Mutations in a minibinder against a DcrB-related protein

The target was a DcrB-related protein from Serratia fonticola.

Target sequence: MYVINEGTLEMPENWQDETMNALIAQDNSGLNIVITRLTLPFATDREAFYQQTISQFRDNLKKYQENDYRVISLADEPAHLLDYRWQSPEGRIDQVAVMQIRGNQLITFTLSSSKGMSAGQKERMLAYILTFKPHAQDPITENQR

Starting binder sequence: MTEEEREEYFREYALELLQKYFGDDFTDEDVEEFAERLRKDMLYNPPQGMVAAILAELEKKKQ

Here is the predicted structure of the unmutated complex.
């Protein structure tokens, strides 16, 4: 059984879930937020995976320029924040990626703008990302109040 | 952006990455295949894990 916001459907075996959420500001700011999930390999060292992921940004994004890197708190757990710009296929783009491993997935909140981002815009949008409240991971846990 | 400009962007990107990781040890077909893989992955706002997975796949293919 596969669950989406509108309900459930059956799915064949061996299909990969590539769900992403895309939210686009309806003003003239050029801001968007995209949320992605990456399933970790079995028996993955979390800290090594964070560092490997960060290195892939630094090494592999075209014309990458890093503005900041910090570990922050998200839903009472550590998260890794990268603030950078790079040459995307749509032009030079500013991004702030907030990455957190939860269970067996790396969840990434990516704030982007093609029109640049002021420090104030980054702080305001980060504040919204920081309201993230994860669901209980286990149906038995959800039934226990 | 035109389709020609978009295709050239991905070809350039693929070539830069292949040169970085394989030097001159790749073919024009490798460039075209990798460029197509990058283009497909960047239909999403990419987390960088996808680029690394593509590079790892290409590396194993050359074995």
């Amino acid at each position: 059984m596969y669950v989406i916001n509108e309900g459930t459907l059956e799915m064949p075996e061996n299909w990969q879930d590539e769900t992403m959420n895309a939210l686009i500001a309806q003003d003239n700011s050029g801001l968007n937020i995209v949320i992605t999930r990456l399933t970790l390999p079995f028996a993955t060292d979390r800290e090594a995976f964070y560092q490997q992921t960060i290195s892939q940004f630094r090494d592999n994004l075209k014309k990458y320029q890093e503005n900041d890197y910090r570990v922050i708190s998200l839903a009472d757990e550590p998260a890794h924040l990268l603030d950078y710009r790079w040459q995307s296929p749509e032009g030079r783009i500013d991004q702030v990626a907030v990455m957190q491993i939860r269970g067996n997935q790396l969840i990434t909140f990516t704030l982007s703008s093609s029109k640049g981002m002021s420090a104030g815009q980054k702080e305001r949008m980060l504040a919204y990302i920081l309201t993230f409240k994860p669901h209980a991971q286990d149906p038995i846990t959800e039934n226990q109040r | 952006m035109t389709e020609e400009e978009r295709e050239e962007y991905f070809r350039e990107y693929a070539l830069e990455l292949l040169q970085k990781y394989f030097g001159d040890d790749f073919t024009d077909e490798d460039v075209e295949e990798f460029a197509e893989r990058l283009r497909k992955d960047m239909l999403y706002n990419p987390p960088q894990g996808m680029v690394a997975a593509i590079l790892a796949e290409l590396e194993k293919k050359k074995q």

All structures and outcomes here were computed, and no judgement of binding was checked by experiment.

(1) The first round combined the binder mutations E16Q and L55F and gave a poorer predicted binder than the starting design. In the binder's first helix, E16 had formed a salt bridge with target K62, which neutral glutamine cannot do; L55, in the third helix, had only grazed target N60. The variant could not be placed reliably, so its contacts were unknown.

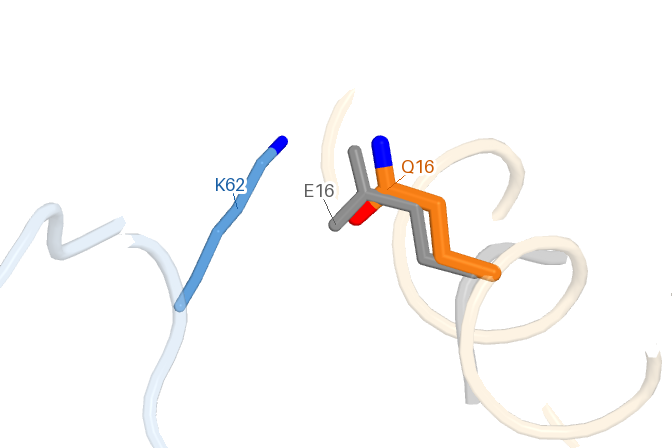
E16Q beside target K62, with the old side chain gray, the new one orange and target residues blue. Throughout, dashed lines are the polar contacts of just the one model drawn; the text counts only contacts that most of the models share.

(2) With K20I and L55F, predicted affinity fell sharply. K20, in the first helix, had hydrogen-bonded to the backbone of target D59, a role that isoleucine's hydrocarbon side chain cannot fill. No dependable pose emerged, and the cost could not be divided between the mutations.

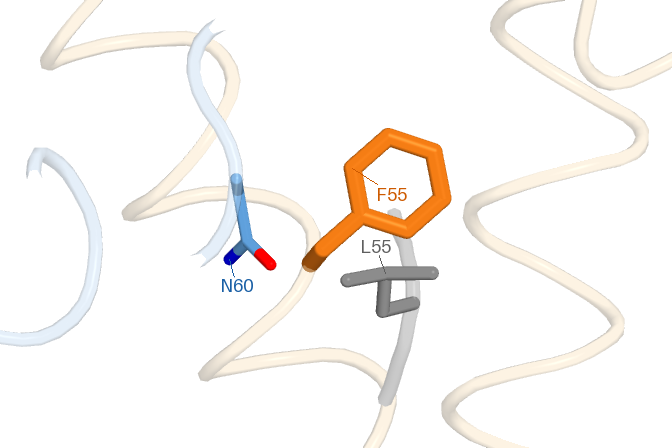
L55F beside target N60.

(3) F10H with K20S was far inferior by the score. F10, in the first helix, had rested against target P89. Histidine is more polar, and serine is probably too short to reach target D59 as lysine had, but an uncertain pose left both explanations untested.

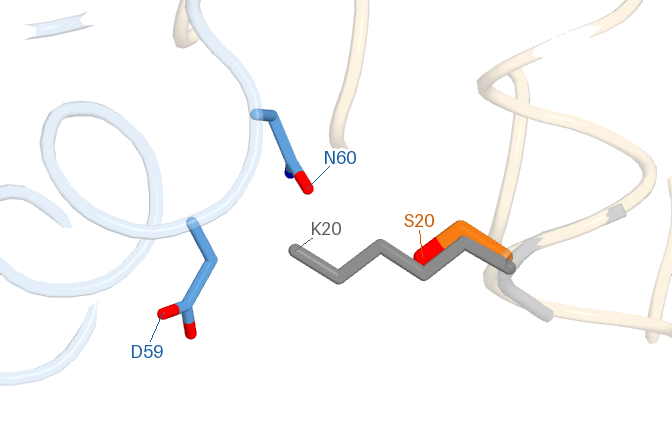
K20S near target D59 and N60, with the variant laid onto the earlier design's pose.

(4) Q48M and M50L, both in the third helix, were predicted to boost binding greatly, and this variant became the best design so far. Q48 had lain against target Q56 and F57, whereas M48 packed against L38, T53, F57 and T108. Flexible, nonpolar methionine plausibly suited this largely hydrophobic patch between the target's helix and strands. L50 met target N60, where M50 had made no lasting contact. The binder also shifted: its K20 gained a hydrogen bond to target N60 and its N45 one to target T36, while its Y9 left target Q87 and S88. Neither mutation was tested alone, so the credit belonged to the pair.

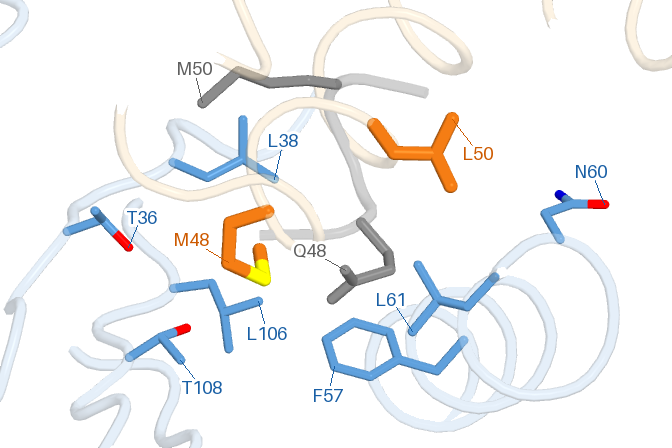
Q48M and M50L among target T36, L38, F57, N60, L61, L106 and T108.

(5) Adding L17Y and P47Y produced a much poorer predicted binder. L17, in the first helix, had packed against target N60, and P47, near the start of the third, had nestled among target F57, L61, W86 and Q95. Tyrosine may have been too bulky at either site, though the binder's placement was too uncertain to tell.

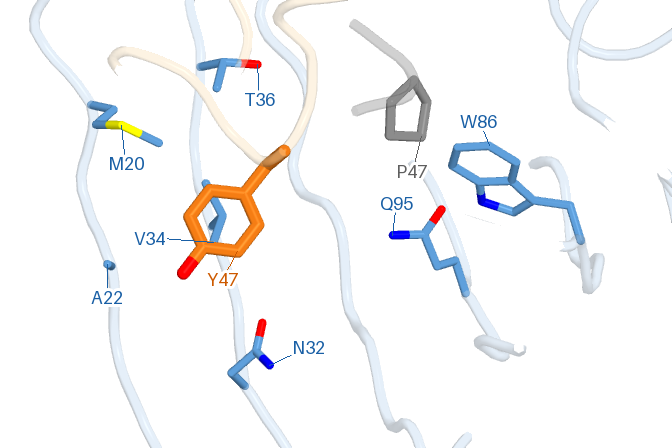
P47Y near target M20, A22, N32, V34, T36, W86 and Q95, with the variant laid onto the earlier design's pose.

(6) P47K alone was predicted to diminish binding severely. The lysine gave up proline's packing and formed a salt bridge with target E18 in a shifted pose. Binder Y9 regained target Q87 and S88, but the hydrogen bonds from binder K20 to target N60 and from binder N45 to target T36 disappeared. A new charge pair evidently could not replace a compact ring seated in a mostly nonpolar pocket.

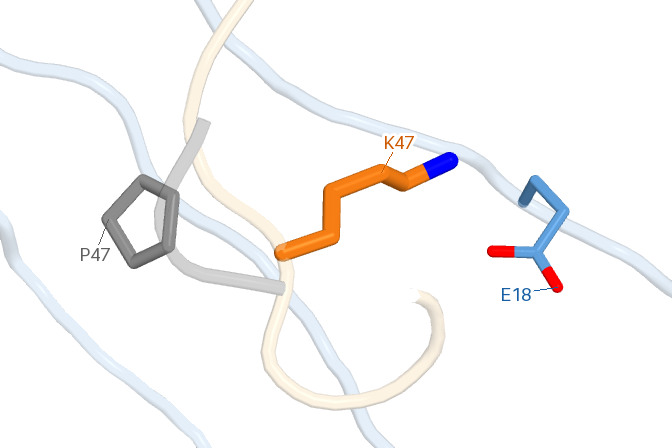
P47K and target E18, with the old binder laid onto the new pose.

(7) Predicted affinity dropped steeply when Y13S was paired with P47Y. Y13, in the first helix, had hydrogen-bonded to the backbone of target N60 and leaned on K62, contacts that serine is probably too small to keep. The proline's pocket may also have been disturbed, but no trustworthy pose was obtained.

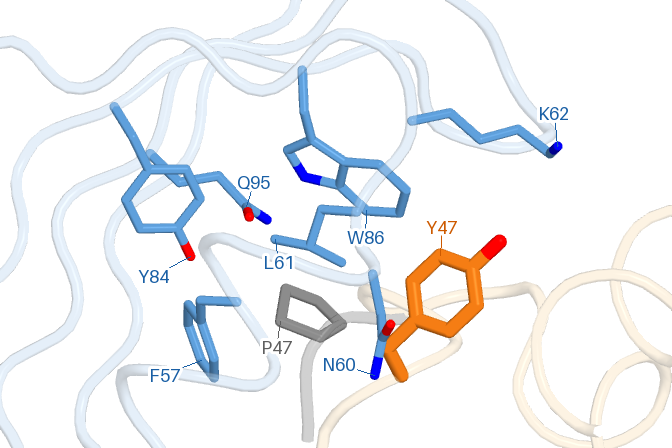
P47Y near target F57, N60, L61, K62, Y84, W86 and Q95, with the variant laid onto the earlier design's pose.

(8) Y44N left predicted affinity essentially unchanged and was not carried forward. In the loop before the third helix, asparagine lay against target M20 as tyrosine had, and binder L50 picked up a contact with target L61. The aromatic ring thus seemed dispensable here.

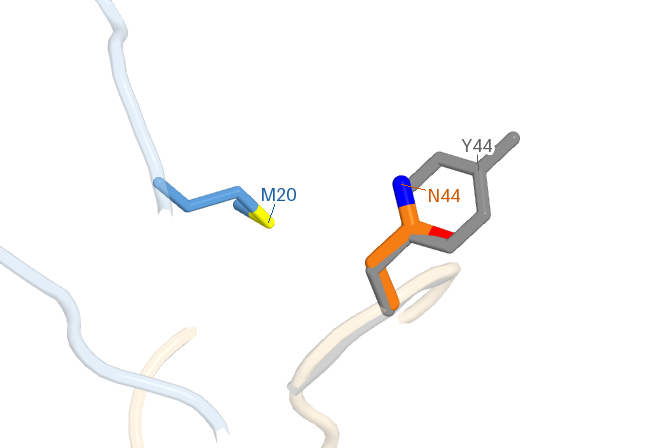
Y44N beside target M20.

(9) Y13W was inferior by the score to the best design so far. Tryptophan kept the hydrogen bond to the backbone of target N60 and the packing on K62, and added L61 and W86. Binder M1 and Y9 also gained contacts. However, binder E16 lost its salt bridge with target K62, and binder M42 and Y44 parted from target P89 and M20, respectively. The larger ring may have won its packing at the expense of other parts of the interface.

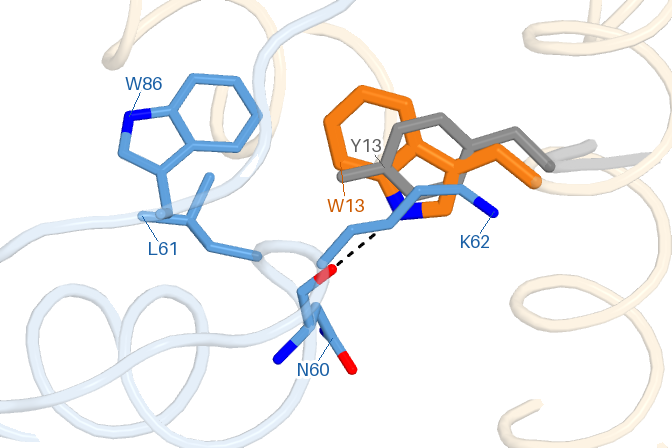
Y13W among target N60, L61, K62 and W86.

(10) Together, Y13Q and L17Y made a far poorer predicted binder. Both original residues had touched target N60 from successive turns of the first helix. Removing one aromatic ring and introducing another may have spoiled that fit, although the modelling settled on no reliable arrangement.

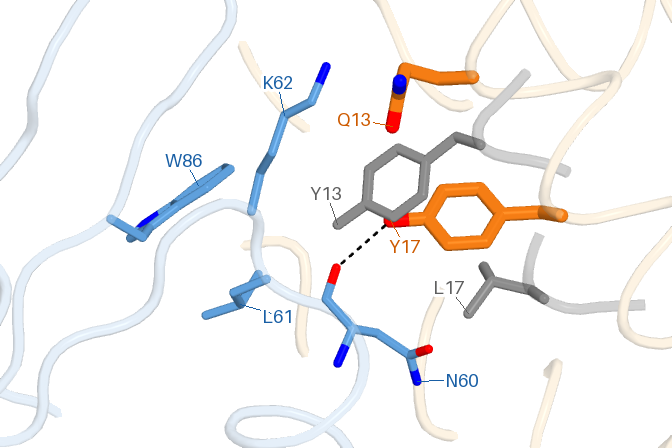
Y13Q and L17Y near target N60, L61, K62 and W86.

(11) The pair K20T and I54S was predicted to diminish binding greatly. K20 had been hydrogen-bonding to both target D59 and N60, while I54, in the third helix, had packed against target Q56. Shorter side chains would plausibly lose both the reach and the packing, but the pose was too doubtful to confirm this.

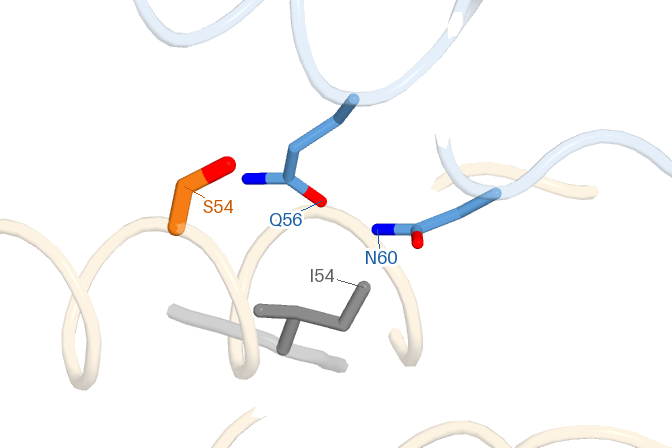
I54S near target Q56 and N60, with the variant laid onto the earlier design's pose.

(12) Y21K with N45V proved greatly inferior by the score. Y21, in the first helix, had hydrogen-bonded to target N60, and N45, in the loop, to target T36. Valine has no polar group for such a bond, and lysine differs from tyrosine in shape and charge. Without a credible pose, neither mutation could be singled out.

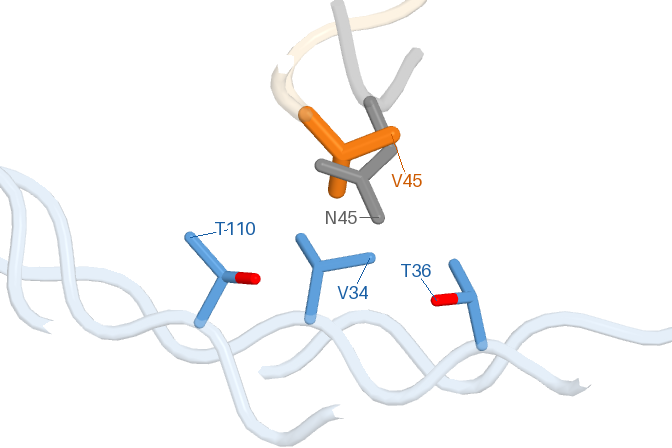
N45V near target V34, T36 and T110.

(13) Predicted affinity fell with P46L. At the start of the third helix, proline had packed against target W86; leucine contacted target V34 and T110 instead. Binder N45 lost its hydrogen bond and packing with target T36, and binder M42 moved from target P89 to W86. Despite new contacts from binder Y9 and Y44, the result suggested that the rigid proline had helped to position the preceding loop.

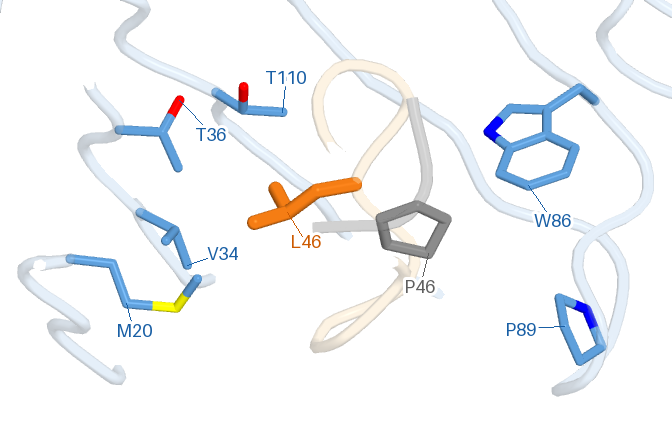
P46L among target M20, V34, T36, W86, P89 and T110.

(14) A52K yielded a better predicted binder and joined Q48M and M50L in the best design so far. Alanine, in the third helix, had scarcely reached target L38. Lysine packed against that residue and formed a salt bridge with target E18, with no contacts lost elsewhere. Its long hydrocarbon stem and charged tip appeared well matched to a leucine lying near an acidic residue.

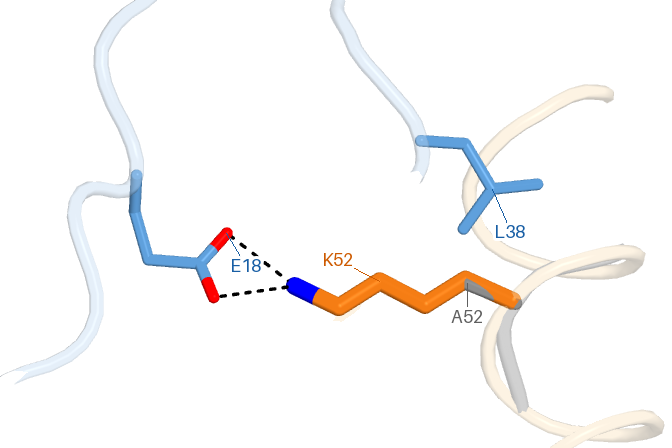
A52K beside target E18 and L38.

(15) The combination of F10Y and L55R was predicted to diminish binding. Tyrosine preserved phenylalanine's contact with target P89. L55, which by now packed against target L38 and F49, gave way to an arginine that touched P41 and F49, and binder M48 also lost target L38. Poorer coverage of L38 was a plausible cause, though the added hydroxyl at position 10 could have contributed.

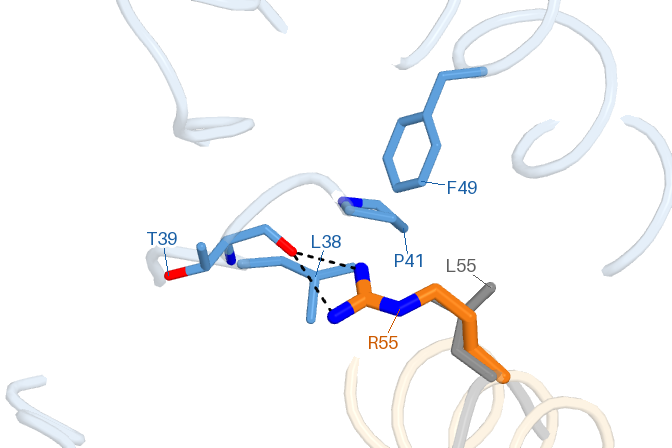
L55R near target L38, T39, P41 and F49.

(16) On introducing K52I, predicted affinity fell a long way. Isoleucine still packed against target L38 but could not pair with E18. Binder M48 lost target L38 and T53, while binder Y9 and P47 gained contacts with target Q87 and Y84, respectively. Since alanine had also lacked the salt bridge, the size of the fall hinted that the branched side chain additionally unsettled the methionine.

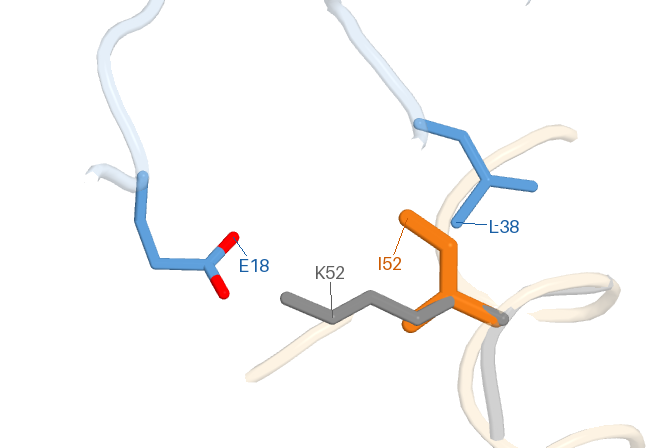
K52I beside target E18 and L38.

(17) L55E was far inferior by the score. Leucine's packing against target L38 and F49 vanished, and glutamate merely brushed target Q52 and Q56. As the arginine variant had suggested, this hydrophobic patch seemed ill suited to a charged side chain.

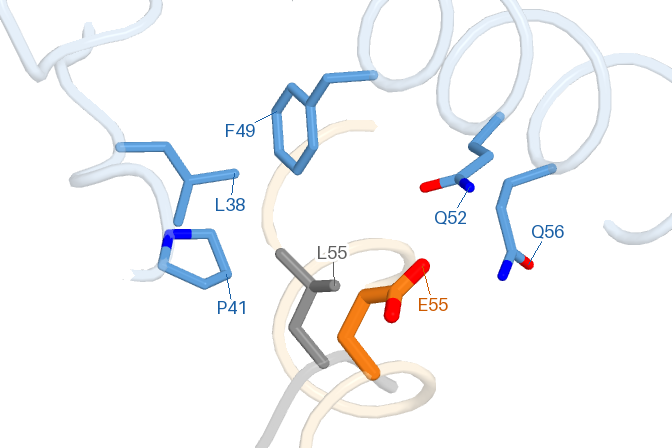
L55E near target L38, P41, F49, Q52 and Q56.

The best design overall came from round 14 and carried Q48M, M50L and A52K. It was a far better predicted binder than the starting design, and its interface was modelled with confidence.

Final binder sequence: MTEEEREEYFREYALELLQKYFGDDFTDEDVEEFAERLRKDMLYNPPMGLVKAILAELEKKKQ

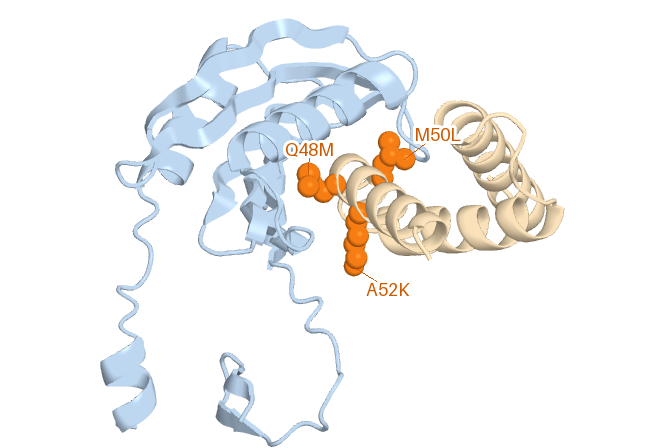
The whole final complex, with the target pale blue, the binder pale orange and the side chains that differ from the start as orange spheres.

The predictions favored a third helix that laid nonpolar side chains against the target: P46 on W86, compact P47 among F57, L61, W86 and Q95, M48 on L38, T53, F57 and T108, and L55 on L38 and F49. Binder L50, V51 and I54 extended this packing along the target stretch from T53 to N60. At binder position 52, a long, positively charged side chain was preferred, covering target L38 while reaching E18.

Polar contacts surrounded this core. Binder Y13, K20 and Y21 hydrogen-bonded to target N60, binder E16 and R6 paired with target K62 and E90, respectively, and binder N45 bonded to target T36 and T110. The predictions favored keeping these, although most were altered only in paired mutations and R6 was never changed. Binder position 44 tolerated a smaller, polar residue. The changes to avoid were replacing either proline, introducing charge at 47 or 55, enlarging Y13 to tryptophan and exchanging K52 for a branched hydrophobic residue.